Researcher: The target is bacterial S-adenosylmethionine decarboxylase: MLGCEWIIDAYGCDPDRLRDLEVMIGLCETIVEQLELHVVGKPVWHQFPGHAGVTGLYLLSESHLACHTYPEVRVATLNLYCCRWIQERPWNELLSEILGASHCDVVSLTRGRNANLNSSPSKESDR

The starting nanobody, numbered sequentially along its chain, is: EVQLVESGGGVVQPGRSLRLSCAASGFLFSIYLMHWVRQAPGKGLEWIGNINGRGKTDYNPSLKSLVTISRDDSTNTLYLQMNSLRAEDTAIYYCARSFPGVENLDYWGKGTLVTVSS

Predicted structure:
Amino acid sequence: MLGCEWIIDAYGCDPDRLRDLEVMIGLCETIVEQLELHVVGKPVWHQFPGHAGVTGLYLLSESHLACHTYPEVRVATLNLYCCRWIQERPWNELLSEILGASHCDVVSLTRGRNANLNSSPSKESDR
Amino acid sequence: EVQLVESGGGVVQPGRSLRLSCAASGFLFSIYLMHWVRQAPGKGLEWIGNINGRGKTDYNPSLKSLVTISRDDSTNTLYLQMNSLRAEDTAIYYCARSFPGVENLDYWGKGTLVTVSS
Repeated sequence: MLGCEWIIDAYGCDPDRLRDLEVMIGLCETIVEQLELHVVGKPVWHQFPGHAGVTGLYLLSESHLACHTYPEVRVATLNLYCCRWIQERPWNELLSEILGASHCDVVSLTRGRNANLNSSPSKESDR
Repeated sequence: EVQLVESGGGVVQPGRSLRLSCAASGFLFSIYLMHWVRQAPGKGLEWIGNINGRGKTDYNPSLKSLVTISRDDSTNTLYLQMNSLRAEDTAIYYCARSFPGVENLDYWGKGTLVTVSS
């Protein structure tokens, strides 16, 4: 196992919170704090014209955290990649509390799971 | 509803210690930065310090040696320990919350009065 990735989609969020840069900073800083992650440099944030969605990107000493909001459809998306195992968080509680989310889809992926299993390339040639 | 309720105030003699409590409800206590702020009679607000969800504290440098902030997430309670109290510590003491990394204190308690009287 080389890394662990969390992919989180929050639905039914409060659109005013999704347009609020301070709320989104608070969410990401809470994640960083609770998981004991270490930010490298300054996070980068941008707010879009029109629907005023927010996008953010954190470079971490152990990988990266990103988020993007869609106030027009009441959705926030987040992904956290780390080169070490991160214990599952109560993402539903966190996103309900900070964004007003009614439901979250959470997917965890192991990255590079088969790095040590790539020992027999001849299997594809034995057809 | 977010609620913050301070307690433990009262009249105390100079030189004594006092522990204030703040009972929190209506929100996920463990994720917020919790603060203590005081207001002496006729004065402005004075920030005392804060504590994050992992127990890391930050203090007003002028008060750092006199106070200790702690929290108990199992009871949703914030504490302020004050030592060697003096007359200038007479104030209304408030608890408040914020997100980590955000300066705005979005909810406040009603405060508890501490009177240091000799």

Modeller: All structures and binding outcomes here are computed predictions, not measurements.

Researcher: The first trial takes the binder's Leu28, in CDR1, which rests against target Glu93 and Glu97 and makes a backbone hydrogen bond to Glu97. Is Leu28Tyr good or bad for binding?

Modeller: Very bad, by prediction. The variant has no reliable placement on the target, possibly because the larger ring fits poorly against this helix. The starting design remains the parent, the running best on which each mutation is made.

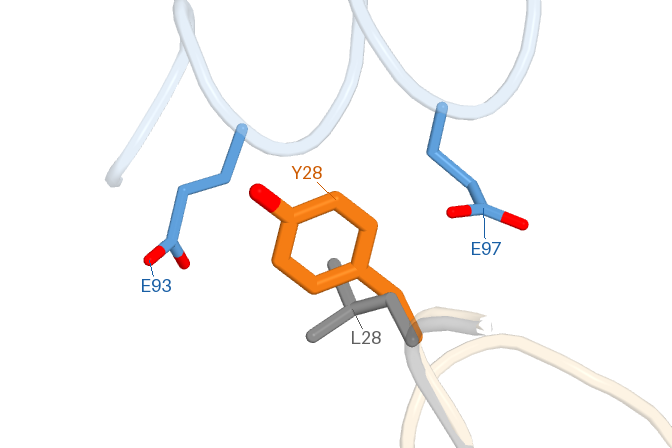
Leu28Tyr laid onto the parent's pose, with the old side chain gray, the new one orange and target Glu93 and Glu97 blue. Each close-up shows one of several predicted models, with close polar atoms joined by dashes; the description keeps to bonds found in a majority of the models.

Researcher: Binder Asn104, in CDR3, only grazes target Glu22. What happens to binding if we go with Asn104Arg?

Modeller: It is predicted to improve. Arginine forms a salt bridge with Glu22, so its length and positive charge probably turn a marginal contact into a useful one. This variant becomes the parent.

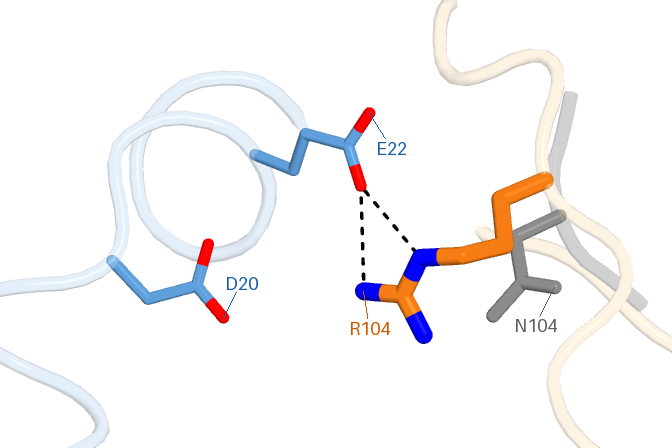
Asn104Arg beside target Asp20 and Glu22.

Researcher: The binder's Arg97, in CDR3, just brushes the target's Glu97. Is binding diminished in the Arg97Lys variant?

Modeller: No, predicted binding is about the same. Lysine makes no lasting target contact, and exchanging one positive side chain for another at the fringe seems to matter little. The parent keeps arginine.

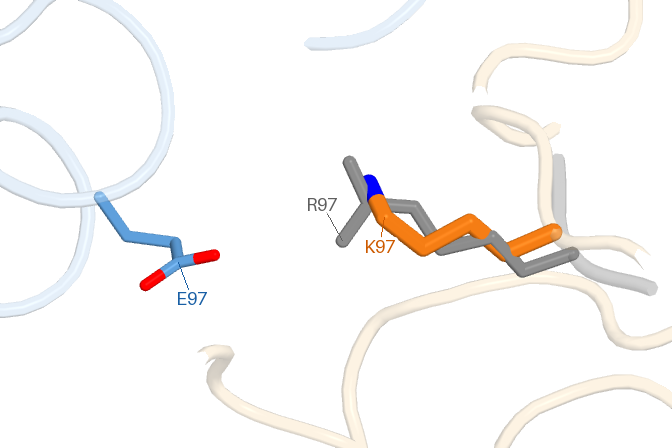
Arg97Lys with target Glu97.

Researcher: Binder Val102, in CDR3, sits against target Glu22 and Ile25. Is the Val102Ser variant a stronger binder?

Modeller: No, it is predicted to be weaker. Serine hydrogen-bonds to Glu22 but gives up the packing against both residues. The new bond apparently cannot replace valine's nonpolar contact, so valine stays.

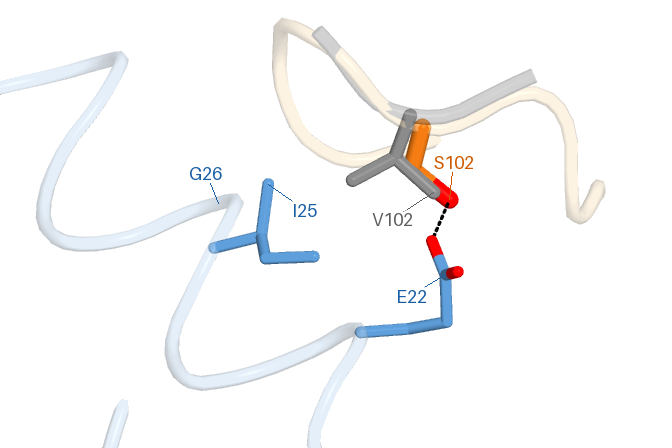
Val102Ser near target Glu22, Ile25 and Gly26.

Researcher: Binder Gly53, in CDR2, has only a faint contact with target Glu33. Good or bad for binding: Gly53Arg?

Modeller: Bad, with a large predicted loss and no dependable binding arrangement. A positive charge near a glutamate looks attractive, but this spot may lack room for a side chain, or need backbone angles that favor glycine. The mutation is dropped.

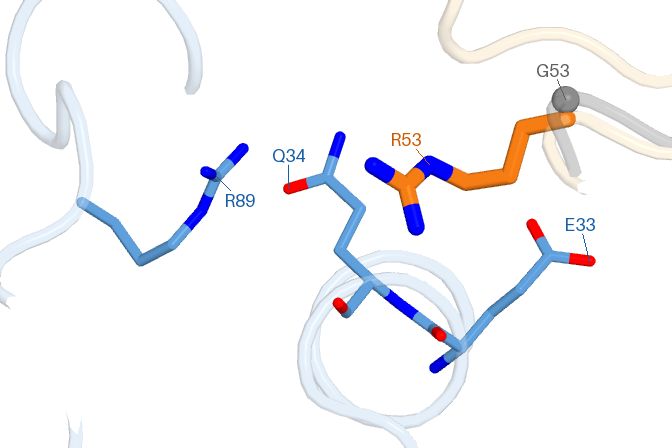
Gly53Arg laid onto the parent's pose, with target Glu33, Gln34 and Arg89.

Researcher: Next door, binder Asn52 lies against target Glu33 and hydrogen-bonds to it. What happens to binding with Asn52Gly?

Modeller: Nothing really; the prediction is roughly unchanged. Glycine holds no steady contact with the target, which suggests that asparagine's hydrogen bond adds little overall, perhaps because water can serve as a partner instead. The parent is unchanged.

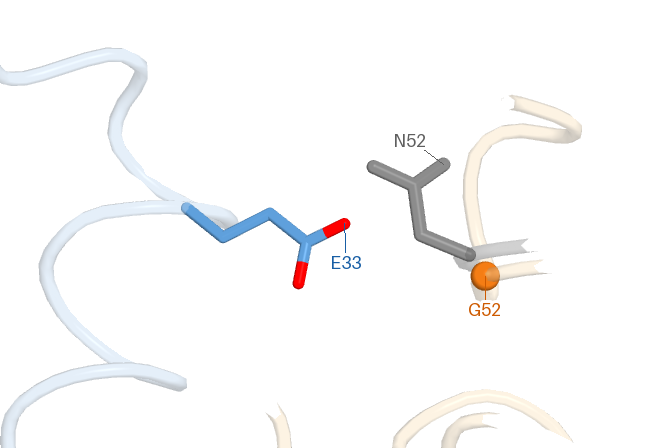
Asn52Gly beside target Glu33.

Researcher: Binder Phe27, in CDR1, scarcely reaches target Glu97. Does Phe27Pro diminish binding?

Modeller: No, modelled binding is about level. Proline settles against Glu97, while binder Leu28 gains contact with target Leu94 and loses its backbone hydrogen bond to Glu97. The gains and the loss may cancel. Phenylalanine stays.

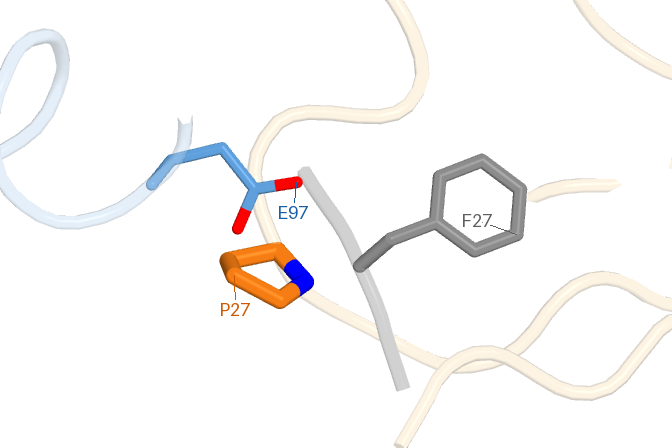
Phe27Pro with target Glu97.

Researcher: At that same lightly touching position, does Phe27Lys make a stronger binder?

Modeller: No, a far weaker one in the prediction, with no trustworthy placement. Phenylalanine and proline are both nonpolar, so this position may help shape CDR1 in a way that charged lysine cannot, even with a target glutamate nearby. The parent stands.

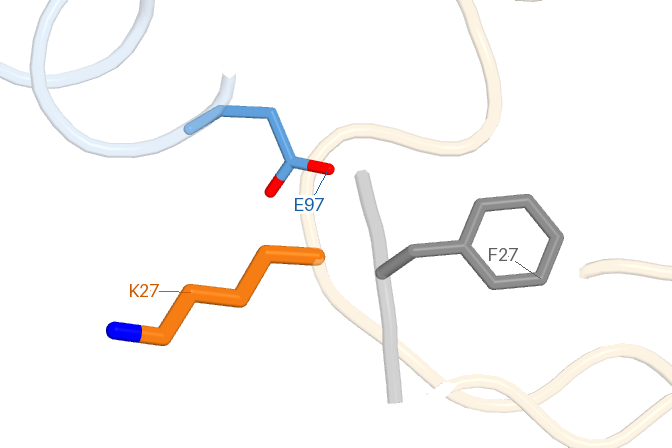
Phe27Lys laid onto the parent's pose, near target Glu97.

Researcher: Back to binder Gly53 and its glancing contact with target Glu33. Is Gly53Asp good or bad for binding?

Modeller: The prediction is very bad, and the bound arrangement is uncertain. Repulsion from Glu33 could contribute, but since both charges fare poorly here, a need for glycine's small size or flexibility is the simpler inference. Glycine stays.

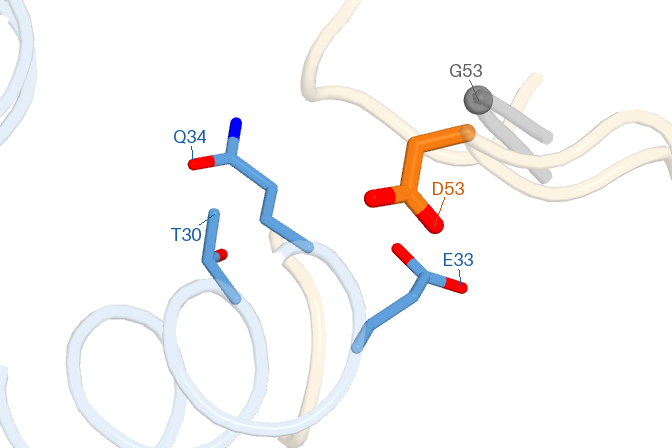
Gly53Asp laid onto the parent's pose, with target Thr30, Glu33 and Gln34.

Researcher: Binder Pro100, in CDR3, leans on target Glu29. What happens to binding if we go with Pro100Ala?

Modeller: Predicted binding improves. Alanine keeps the Glu29 contact, and binder Ile31 picks up packing against target Glu97 relative to the parent. Removing proline's backbone constraint may let the nanobody seat better. The new parent carries Pro100Ala and Asn104Arg.

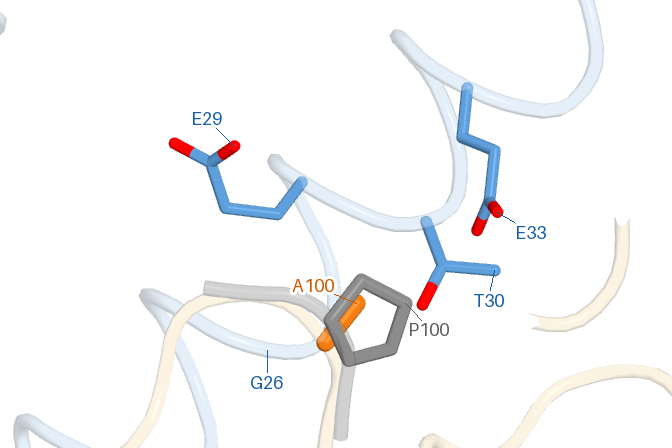
Pro100Ala with target Gly26, Glu29, Thr30 and Glu33.

Researcher: In this parent, binder Arg104 forms salt bridges with target Asp20 and Glu22 and also lies against Glu22. Is binding diminished by the reversal, Arg104Asn?

Modeller: Yes, greatly diminished in the prediction, and no convincing pose emerges. Short, neutral asparagine cannot form those salt bridges, and alanine at binder position 100 apparently does not compensate. Arginine is retained.

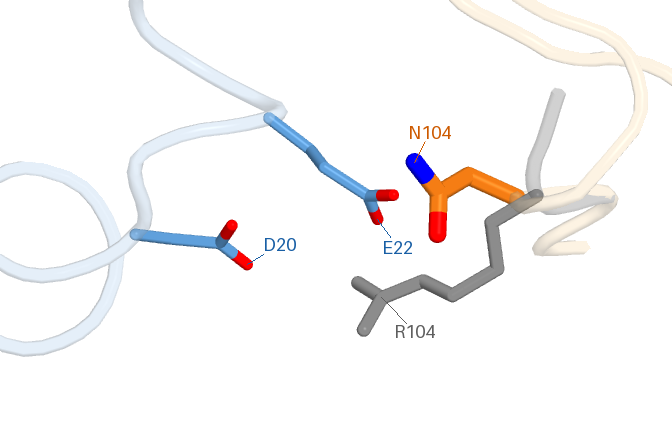
Arg104Asn laid onto the parent's pose, beside target Asp20 and Glu22.

Researcher: Binder Leu28 still contacts target Glu93 and Glu97, with its backbone hydrogen bond to the latter. On the current parent, is the Leu28Tyr variant a stronger binder?

Modeller: No, it is computed to be weaker. This time tyrosine lies against both glutamates and hydrogen-bonds to Glu93, but the backbone bond to Glu97 is gone. The ring may nudge the loop out of its best fit. Leucine stays.

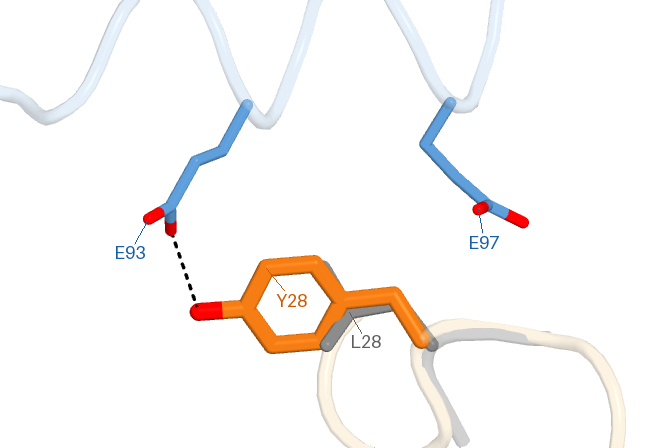
Leu28Tyr with target Glu93 and Glu97.

Researcher: Binder Asn52 still touches and hydrogen-bonds to target Glu33. Good or bad for binding: Asn52Asp?

Modeller: Bad, by a wide predicted margin, and the nanobody cannot be placed with confidence. Since glycine is tolerated here, losing the hydrogen bond is an unlikely cause. More probably, aspartate's negative charge repels Glu33. The parent keeps asparagine.

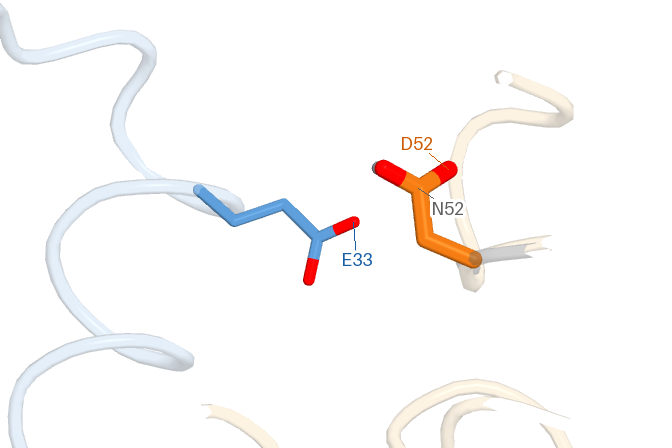
Asn52Asp laid onto the parent's pose, beside target Glu33.

Researcher: Returning to binder Arg104, paired with target Asp20 and Glu22, what happens to binding with Arg104Gly?

Modeller: Predicted binding gets much weaker. Glycine has no sustained contact with the target. Together with the asparagine result, this suggests that a long, positive side chain anchors this end of the interface. Arginine remains.

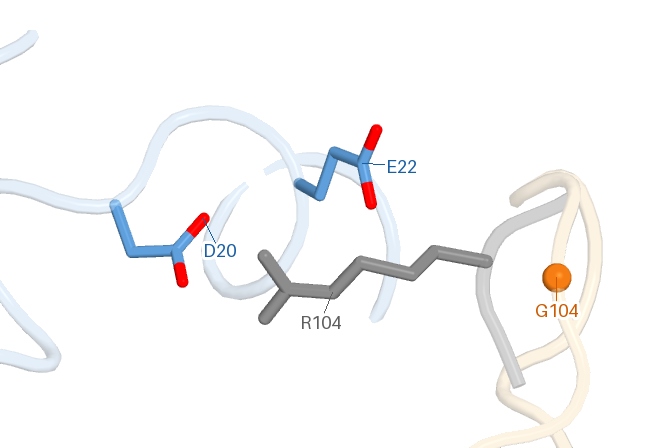
Arg104Gly near target Asp20 and Glu22.

Researcher: Binder Val102 is still nestled against target Glu22 and Ile25. Is binding diminished in the Val102Tyr variant?

Modeller: Yes, sharply, according to the prediction. Tyrosine touches and hydrogen-bonds to Glu22 but loses Ile25, and binder Ala100 loses its contact with target Glu29. Like serine, it gives up the nonpolar partner, and its bulk may also displace CDR3. Valine is kept.

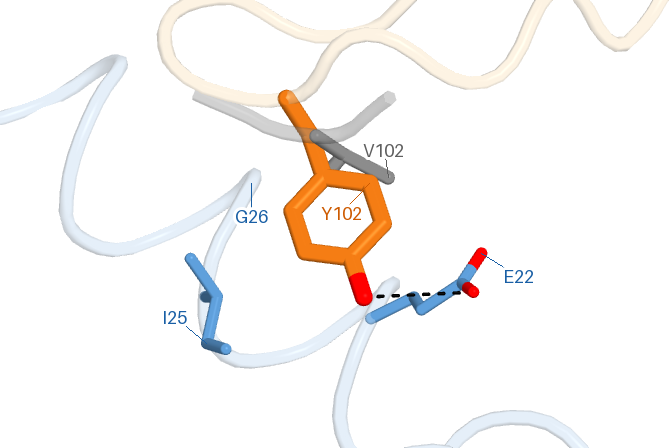
Val102Tyr with target Glu22, Ile25 and Gly26.

Researcher: Binder Tyr32, in CDR1, presses against target Glu97 and hydrogen-bonds to it. Is the Tyr32Glu variant a stronger binder?

Modeller: No, it is expected to be far weaker, and its position on the target is unresolved. The mutation removes both the ring and the hydrogen-bond donor, and probably sets two negative charges against each other. Tyrosine stays.

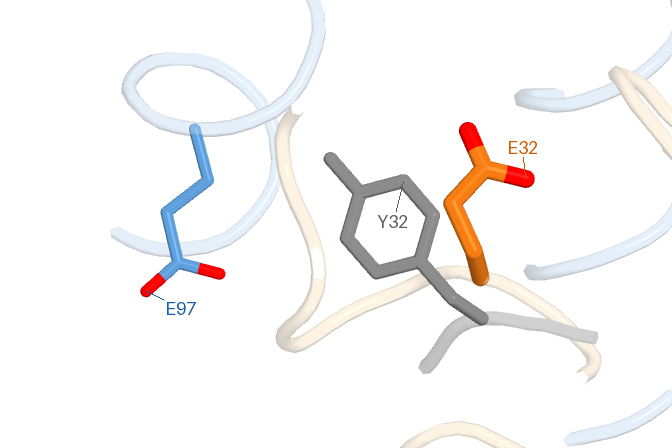
Tyr32Glu laid onto the parent's pose, near target Glu97.

Researcher: Binder Leu33, also in CDR1, has no consistent contact with the target. Is Leu33Val good or bad for binding?

Modeller: Good, by prediction. Valine makes no steady target contact either, and binder Arg104 loses its salt bridge to target Asp20, so the contacts do not explain the gain. Leu33Val joins the other two mutations in the new parent.

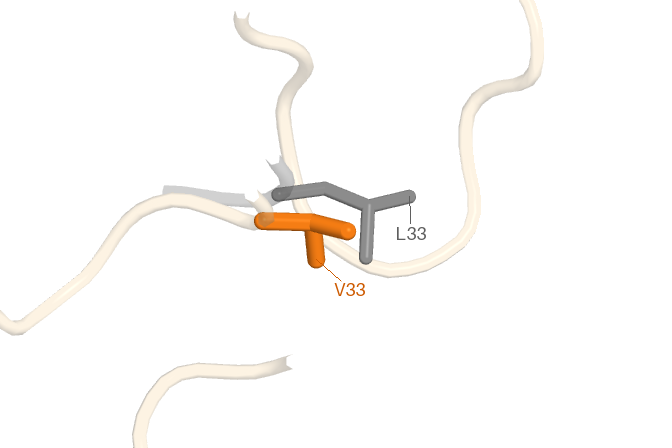
Leu33Val, with no target residue close enough to be drawn.

Researcher: Binder Asn52 retains its packing and hydrogen bond with target Glu33 in this parent. What happens to binding if we go with Asn52Tyr?

Modeller: Predicted binding is roughly unchanged. Tyrosine rests on Glu33 without the hydrogen bond, while binder Arg54 gains a backbone hydrogen bond to Glu33 and contact with target Gln34. Position 52 seems to accept neutral residues of very different sizes. The mutation is not carried forward.

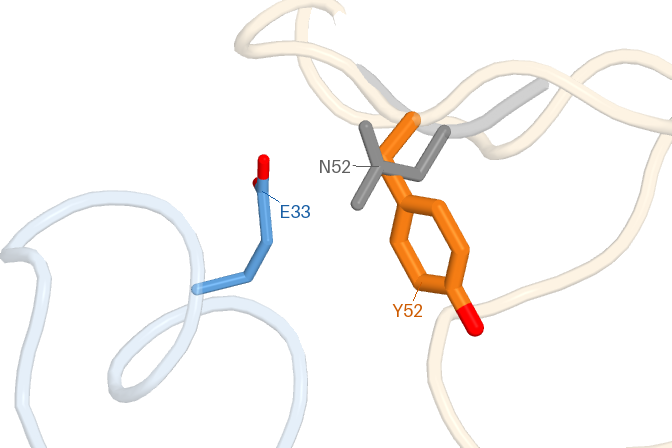
Asn52Tyr beside target Glu33.

Researcher: Which design ranks best overall?

Modeller: The one carrying Leu33Val, Pro100Ala and Asn104Arg. It is predicted to bind far better than the start, though confidence in its modelled interface is moderate.

Its sequence is: EVQLVESGGGVVQPGRSLRLSCAASGFLFSIYVMHWVRQAPGKGLEWIGNINGRGKTDYNPSLKSLVTISRDDSTNTLYLQMNSLRAEDTAIYYCARSFAGVERLDYWGKGTLVTVSS

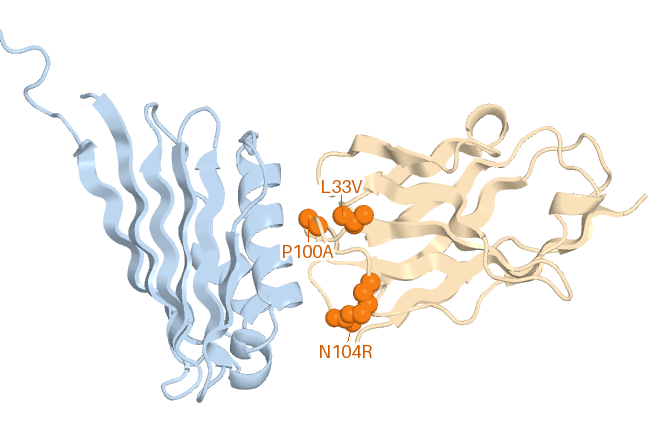
The whole final complex, with the target pale blue, the binder pale orange and the side chains that differ from the start as orange spheres.

Researcher: What does this target want from a binder?

Modeller: The predictions favor a binder that complements a mostly helical, glutamate-rich surface while covering the nonpolar spots between its charges. In CDR3, that means arginine at 104 to pair with target Glu22, compact, nonpolar valine at 102 against target Ile25, and alanine in preference to proline at 100, against target Glu29. In CDR1, they favor leucine at 28 and tyrosine at 32, both engaging target Glu97, and valine at 33 for reasons the contacts leave open.

Binder Ile31 and Phe99 between them cover target Val23, Gly26, Leu94 and Ile98, and binder Arg54 forms a salt bridge with target Glu36, though no trial tests those three positions.

On the binder, the predictions disfavor acidic residues at 32 and 52, tyrosine at 28, and serine or tyrosine at 102, even where a new hydrogen bond appears. They also disfavor adding positive charge indiscriminately: position 27 does better nonpolar and position 53 as glycine. The added charge that is predicted to help is at 104, where it can reach an acidic partner while the surrounding packing stays intact.